Mutating a nanobody against a Cytophagales metallophosphoesterase

The target was a metallophosphoesterase from Cytophagales: MNVLTISDLHGRTVWKKANTDAYDRVIFLGDYTDSHVFDDETIYGNLNEVIQCKLRQPDKFVLLIGNHDAQYLHFPYYRCSGFRERAQPELSALLTEHKDLFQIAHQQGNFLFTHAGATHKWLTHFLAETGYNAGEFTPDINLAGLLNEANQQAGSDRNRLFEVGLVRGGSNAFSGPVWADRSETIVDFLTGFQQVVGHTPVSDFTTTGNEAGSITYTDVLQTKTAFYEVIIPD

The starting nanobody (VHH), numbered sequentially along the chain, was: QWQLVESGGGLVQAGGSLRLSCTASGFTLRDFAVGWYRQTAGNEREWVAFIFSNGSTTYADSVKGRFTISRDNAKNTVYLQMNSLKPEDTAVYYCAAIRPSLGLISWGQGTPVTVSS

All structures and binding effects described here were computed, and none was measured.

Step 1 was Ala33→Lys in the binder's CDR1, and the predicted call was much worse. Ala33 had rested against the target's Asp100. A lysine might have been expected to pair with that carboxylate, but the variant could not be placed reliably on the target. The likeliest reading was that a long side chain had no room there. The starting design remained the running best.

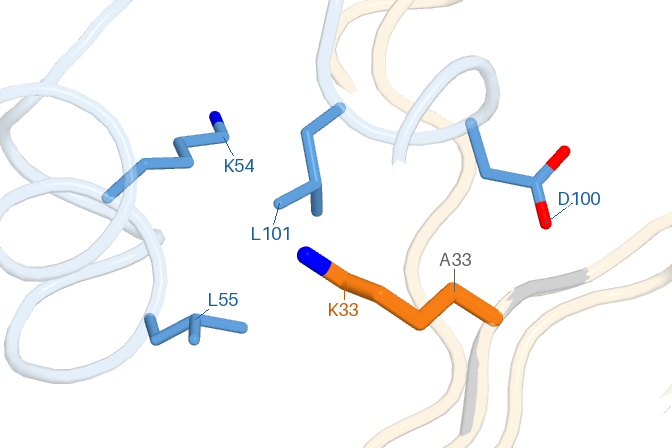
Ala33→Lys, with the variant laid onto the earlier pose, showing the old side chain in gray, the new one in orange, and target Lys54, Leu55, Asp100 and Leu101 in blue. These views use one predicted model apiece and draw its polar contacts as dashes; the text goes by what most predictions agree on, which may be fewer bonds.

In step 2, the predicted outcome of Ala33→Tyr for engagement of the target was a large loss. Again no trustworthy binding arrangement emerged. With a flexible cation and a neutral aromatic faring alike, size seemed the common problem: the space beside target Asp100 probably held little more than alanine's methyl group.

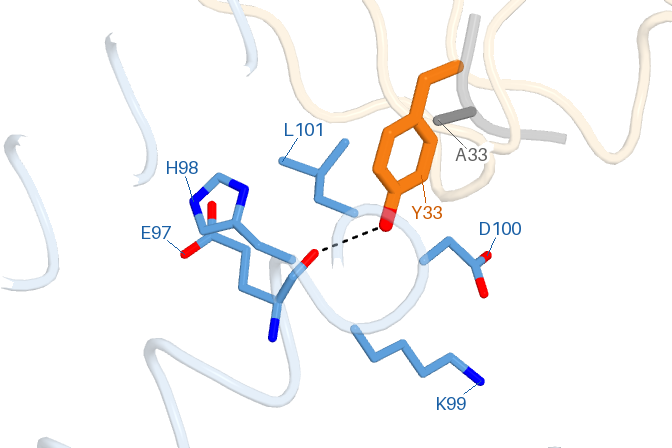
Ala33→Tyr, with the target stretch from Glu97 to Leu101.

The step 3 mutant, Ser53→Asn in CDR2, was classified in the prediction as strongly affinity-reducing. Ser53 had hydrogen-bonded to target Asp100 through both its backbone and its hydroxyl, whereas asparagine kept only the backbone bond. An amide can also donate to a carboxylate, but this longer side chain apparently put its donor out of position.

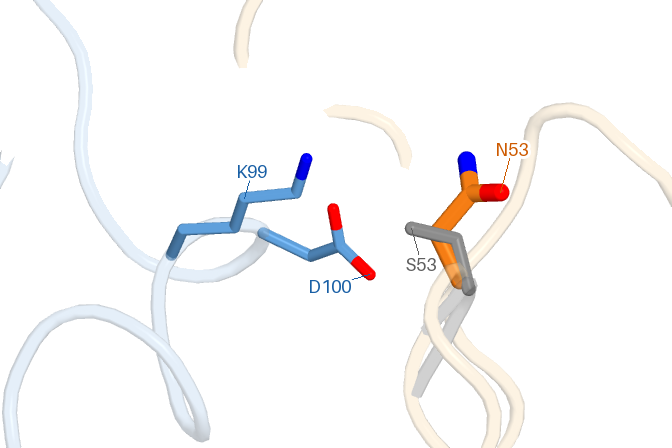
Ser53→Asn, with target Lys99 and Asp100.

In step 4, the CDR2 variant Asn54→Tyr, modelled against the target, showed a gain in affinity. Asn54 had hydrogen-bonded to the backbone of target Thr96. Tyrosine kept that bond, added one to the backbone of Glu97 and lay against Lys99. It plausibly suited this helix end because its ring could cover the hydrocarbon part of the lysine while the residue still bonded to exposed backbone. Tyr54 joined the running best.

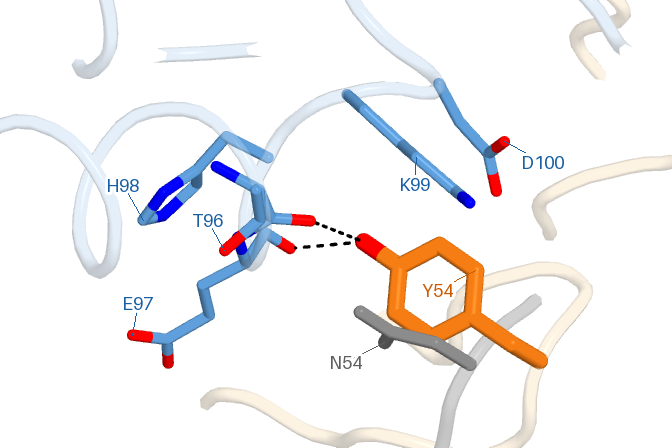
Asn54→Tyr, with the target stretch from Thr96 to Asp100.

For Ser53→Thr in step 5, the predicted call was better. Threonine preserved the backbone and side-chain hydrogen bonds to target Asp100 and also packed against it. Elsewhere, binder Pro100 gained a backbone hydrogen bond to target Gln103. Set beside the asparagine result, this suggested that the position needed a hydroxyl close to the backbone, with an extra methyl group making the fit snugger. Thr53 was carried forward with Tyr54.

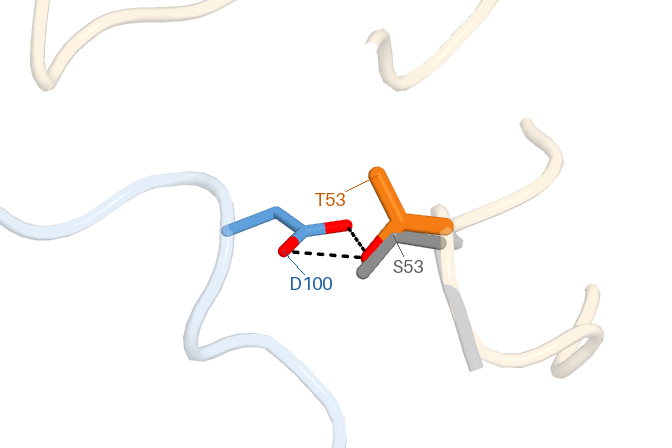
Ser53→Thr, with target Asp100.

In step 6, the computed outcome of Tyr54→Glu was a large loss in binding. In the running best, Tyr54 by now bonded to the backbone of target Thr96, Glu97 and Lys99 and leaned on Glu97, Lys99 and Asp100. Glutamate gave all this up and brought a negative charge near Asp100. Binder Tyr37 and Phe50 also lost their respective contacts with target Arg56 and Leu101. A like-charge encounter between binder Glu44 and target Asp21 disappeared, but that evidently did not compensate.

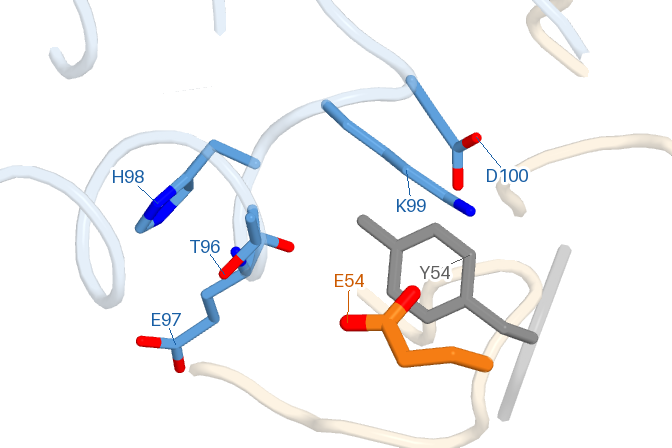
Tyr54→Glu, with target Thr96, Glu97, His98, Lys99 and Asp100.

Step 7 tested Tyr54→Arg, and its predicted classification was strongly affinity-reducing. Arginine retained the backbone bond to target Thr96 and contact with Lys99, but lost the other bonds and placed its positive charge near that lysine. Binder Glu44 again lost its proximity to target Asp21. With Lys99 and Asp100 side by side on the target, either charge at position 54 met a like charge, which probably helped explain the preference for neutral tyrosine.

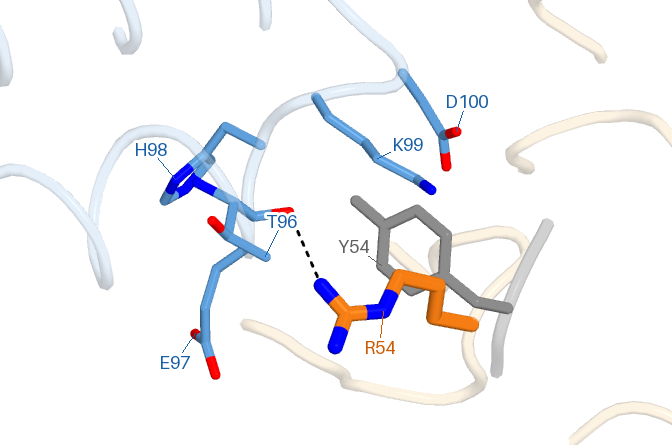
Tyr54→Arg, with target residues Thr96 through Asp100.

In step 8, the CDR3 variant Ser101→Asn showed a large loss in modelled affinity. Ser101 had nestled against Asn148 in a target helix and made a backbone hydrogen bond to it. Asparagine kept the bond but lost the packing, and binder Tyr54 lost its bond to the backbone of target Lys99. The larger residue may have nudged the binder enough to disturb CDR2 as well.

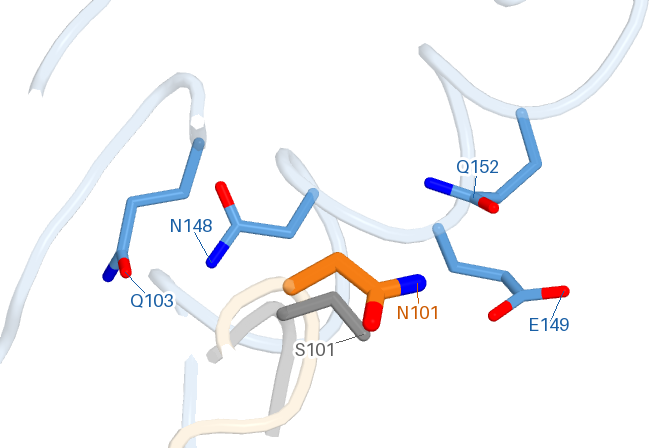
Ser101→Asn, with target Gln103, Asn148, Glu149 and Gln152.

Step 9 was Ile105→Pro, also in CDR3, and the predicted call was worse. Ile105 had lain against Pro58 and Asp59 in a target loop. The variant adopted another pose, in which the proline only grazed target Glu97. Proline restricts the backbone and removes its amide hydrogen, so it may have reshaped CDR3. The running best stayed as it was.

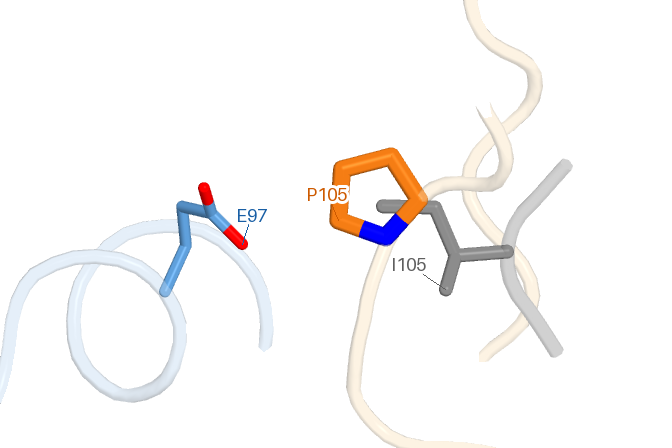
Ile105→Pro, with the old binder laid onto the new pose and target Glu97 drawn.

In step 10, the predicted outcome of Ser101→Tyr for target engagement was a large loss. Tyrosine kept the backbone bond to target Asn148 and touched Lys99, Phe102, Asn148 and Gln152, while binder Leu102 picked up target Gly145. However, binder Tyr37 came off target Arg56, and Tyr54 lost both its bond to the Lys99 backbone and its contact with Asp100. The ring seemed to buy local contacts at the expense of the fit elsewhere, a reason to inspect the whole interface after any mutation.

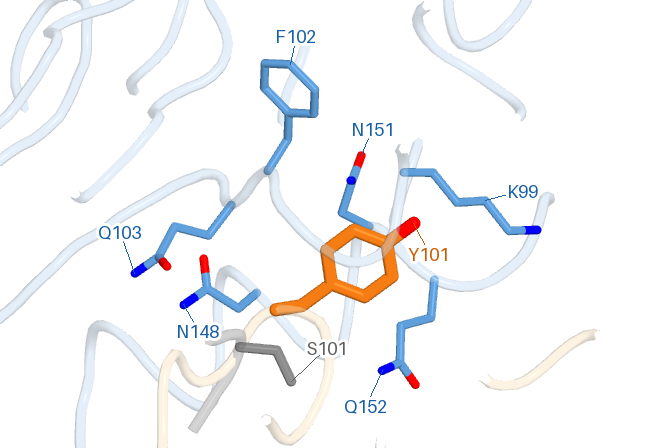
Ser101→Tyr, with target Lys99, Phe102, Gln103, Asn148, Asn151 and Gln152.

The step 11 mutant, Ile105→Ser, was computed to be affinity-enhancing. It exchanged isoleucine's packing against target Pro58 and Asp59 for a hydrogen bond to Asp59. A hydrocarbon side chain can shield a carboxylate from water without offering a bond in return, so a small hydroxyl donor was probably the more suitable neighbour. Ser105 joined Thr53 and Tyr54 in the running best.

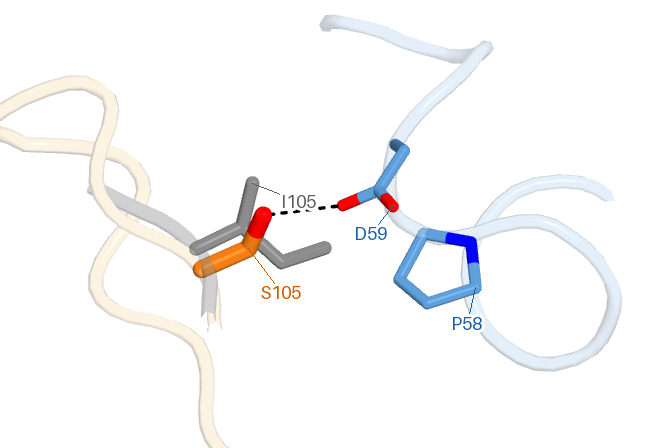
Ile105→Ser, with target Pro58 and Asp59.

In step 12, the CDR3 variant Gly103→Asn, modelled against the target, showed essentially no change in affinity. Gly103 had made no consistent contact, and asparagine merely brushed target Arg25, His106 and Gln107. Such glancing contacts presumably added little, and the mutation was not carried forward.

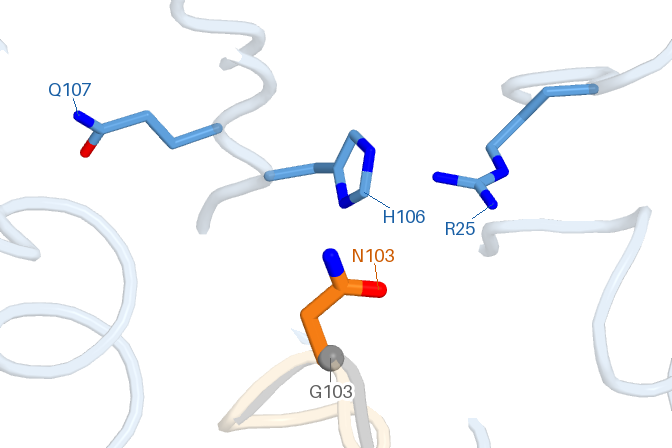
Gly103→Asn, with target Arg25, His106 and Gln107.

For Ser105→Gly in step 13, the predicted call was much worse. The hydrogen bond to target Asp59 vanished, glycine found no lasting contact in its place, and the binder sat differently on the target. This supported a role for the serine hydroxyl, although glycine's extra flexibility could also have unsettled the loop.

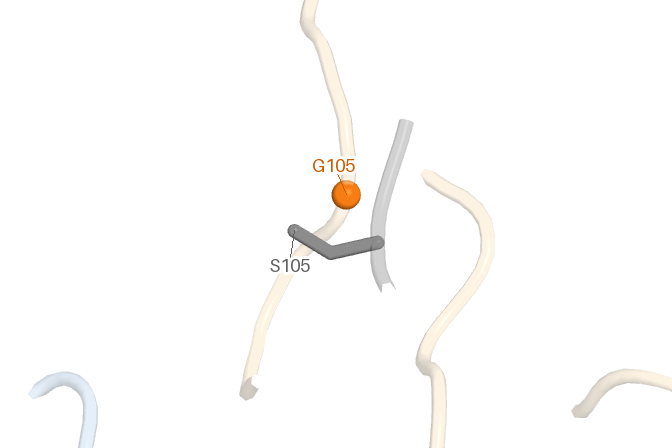
Ser105→Gly, with the old binder laid onto the new pose and no target residue near enough to draw.

In step 14, the outcome of Ser101→Lys was a large loss in predicted binding. The pose changed, and lysine held neither serine's backbone bond nor its packing with target Asn148, nor any other stable contact. An amide, an aromatic and a cation had now all fared badly here, which pointed to limited room more than to any one chemistry.

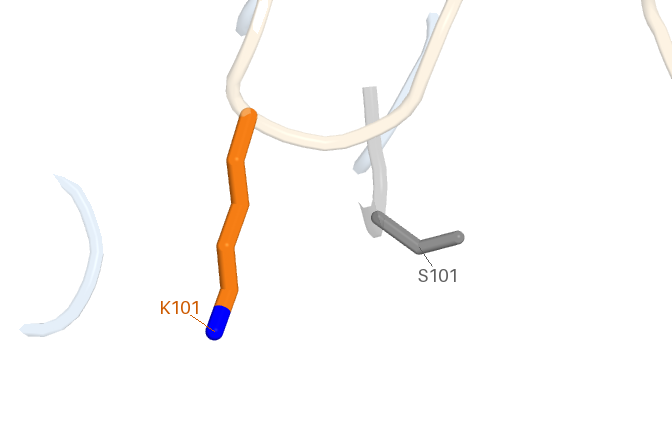
Ser101→Lys, with the old binder overlaid on the new pose and no target residue within drawing range.

Step 15 tested Ile98→Leu in CDR3, and the prediction classified it as strongly affinity-reducing. Ile98 had pressed against target Pro58, whereas leucine met Glu90 and Ala93 instead. Binder Phe50 lost target Leu101, binder Thr58 lost target Leu55, and Tyr54 lost its bond to the target's Lys99 backbone. Because the two side chains are isomers, the result suggested that shape mattered, with isoleucine's branch near the backbone helping to seat the binder.

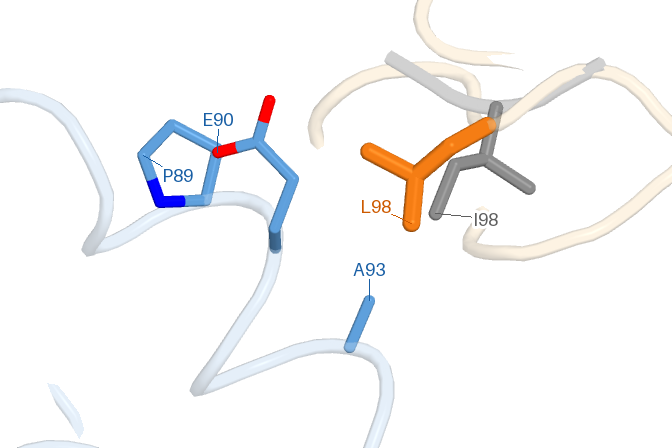
Ile98→Leu, with the old binder laid onto the new pose and target Pro89, Glu90 and Ala93 drawn.

In step 16, the variant Ser105→Lys showed a large loss in computed affinity. The hydrogen bond to target Asp59 was lost and no salt bridge replaced it, as lysine found no steady partner. Binder Leu104 and Pro100 gained contact with target Asp59 and Asp100, respectively, but binder Tyr37 left target Arg56, and Tyr54 lost its Lys99 backbone bond and Asp100 contact. Lysine was probably too long to use a carboxylate that lay within serine's reach.

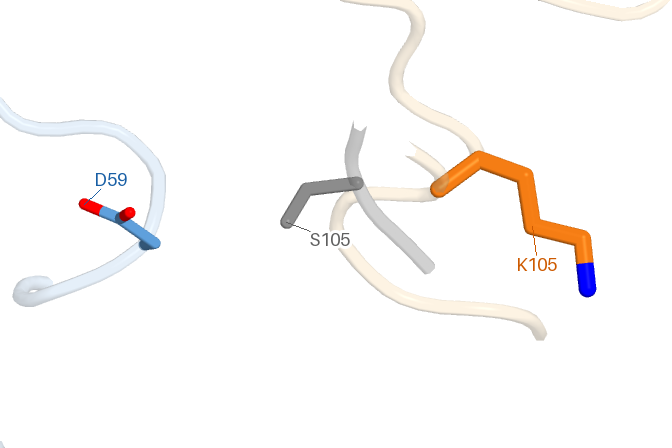
Ser105→Lys, with target Asp59.

The overall best design was the one from step 11, carrying Ser53→Thr, Asn54→Tyr and Ile105→Ser. It was predicted to bind far better than the start, and its interface was modelled with confidence.

Its sequence was: QWQLVESGGGLVQAGGSLRLSCTASGFTLRDFAVGWYRQTAGNEREWVAFIFTYGSTTYADSVKGRFTISRDNAKNTVYLQMNSLKPEDTAVYYCAAIRPSLGLSSWGQGTPVTVSS

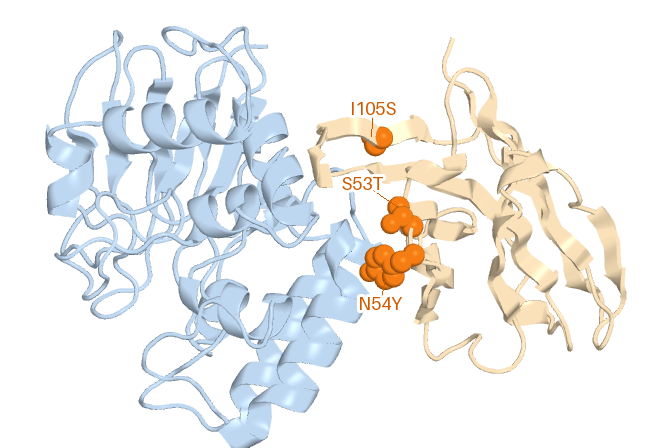
The whole final complex, with the target in pale blue, the binder in pale orange, and the side chains of binder Thr53, Tyr54 and Ser105 as orange spheres.

The predictions favored neutral hydrogen-bonding side chains of suitable length around the target's aspartates. Along the target stretch from Thr96 to Leu101, that meant binder Thr53 offering a short hydroxyl to Asp100, and Tyr54 combining backbone bonds with aromatic packing. Binder Ala33 and the ring of Phe52 completed that patch.

Around target Leu55 to Asp59, they favored a small hydroxyl at binder position 105 and the branched shape of Ile98 against Pro58. Binder Tyr37, Trp47, Phe50, Thr58 and Trp107 supplied the surrounding, mostly aromatic surface, although none was tested by mutation. Further along the interface, binder Pro100 bonded to target Gln103, and the small Ser101 fitted against Asn148.

The predictions disfavored larger residues at binder positions 33 and 101, asparagine at 53, either charge at 54, leucine at 98, and proline, glycine or lysine at 105. Placing a lysine near a target aspartate did not help at either 33 or 105. The mutations they favored improved local hydrogen bonding or packing while leaving the rest of the interface in place.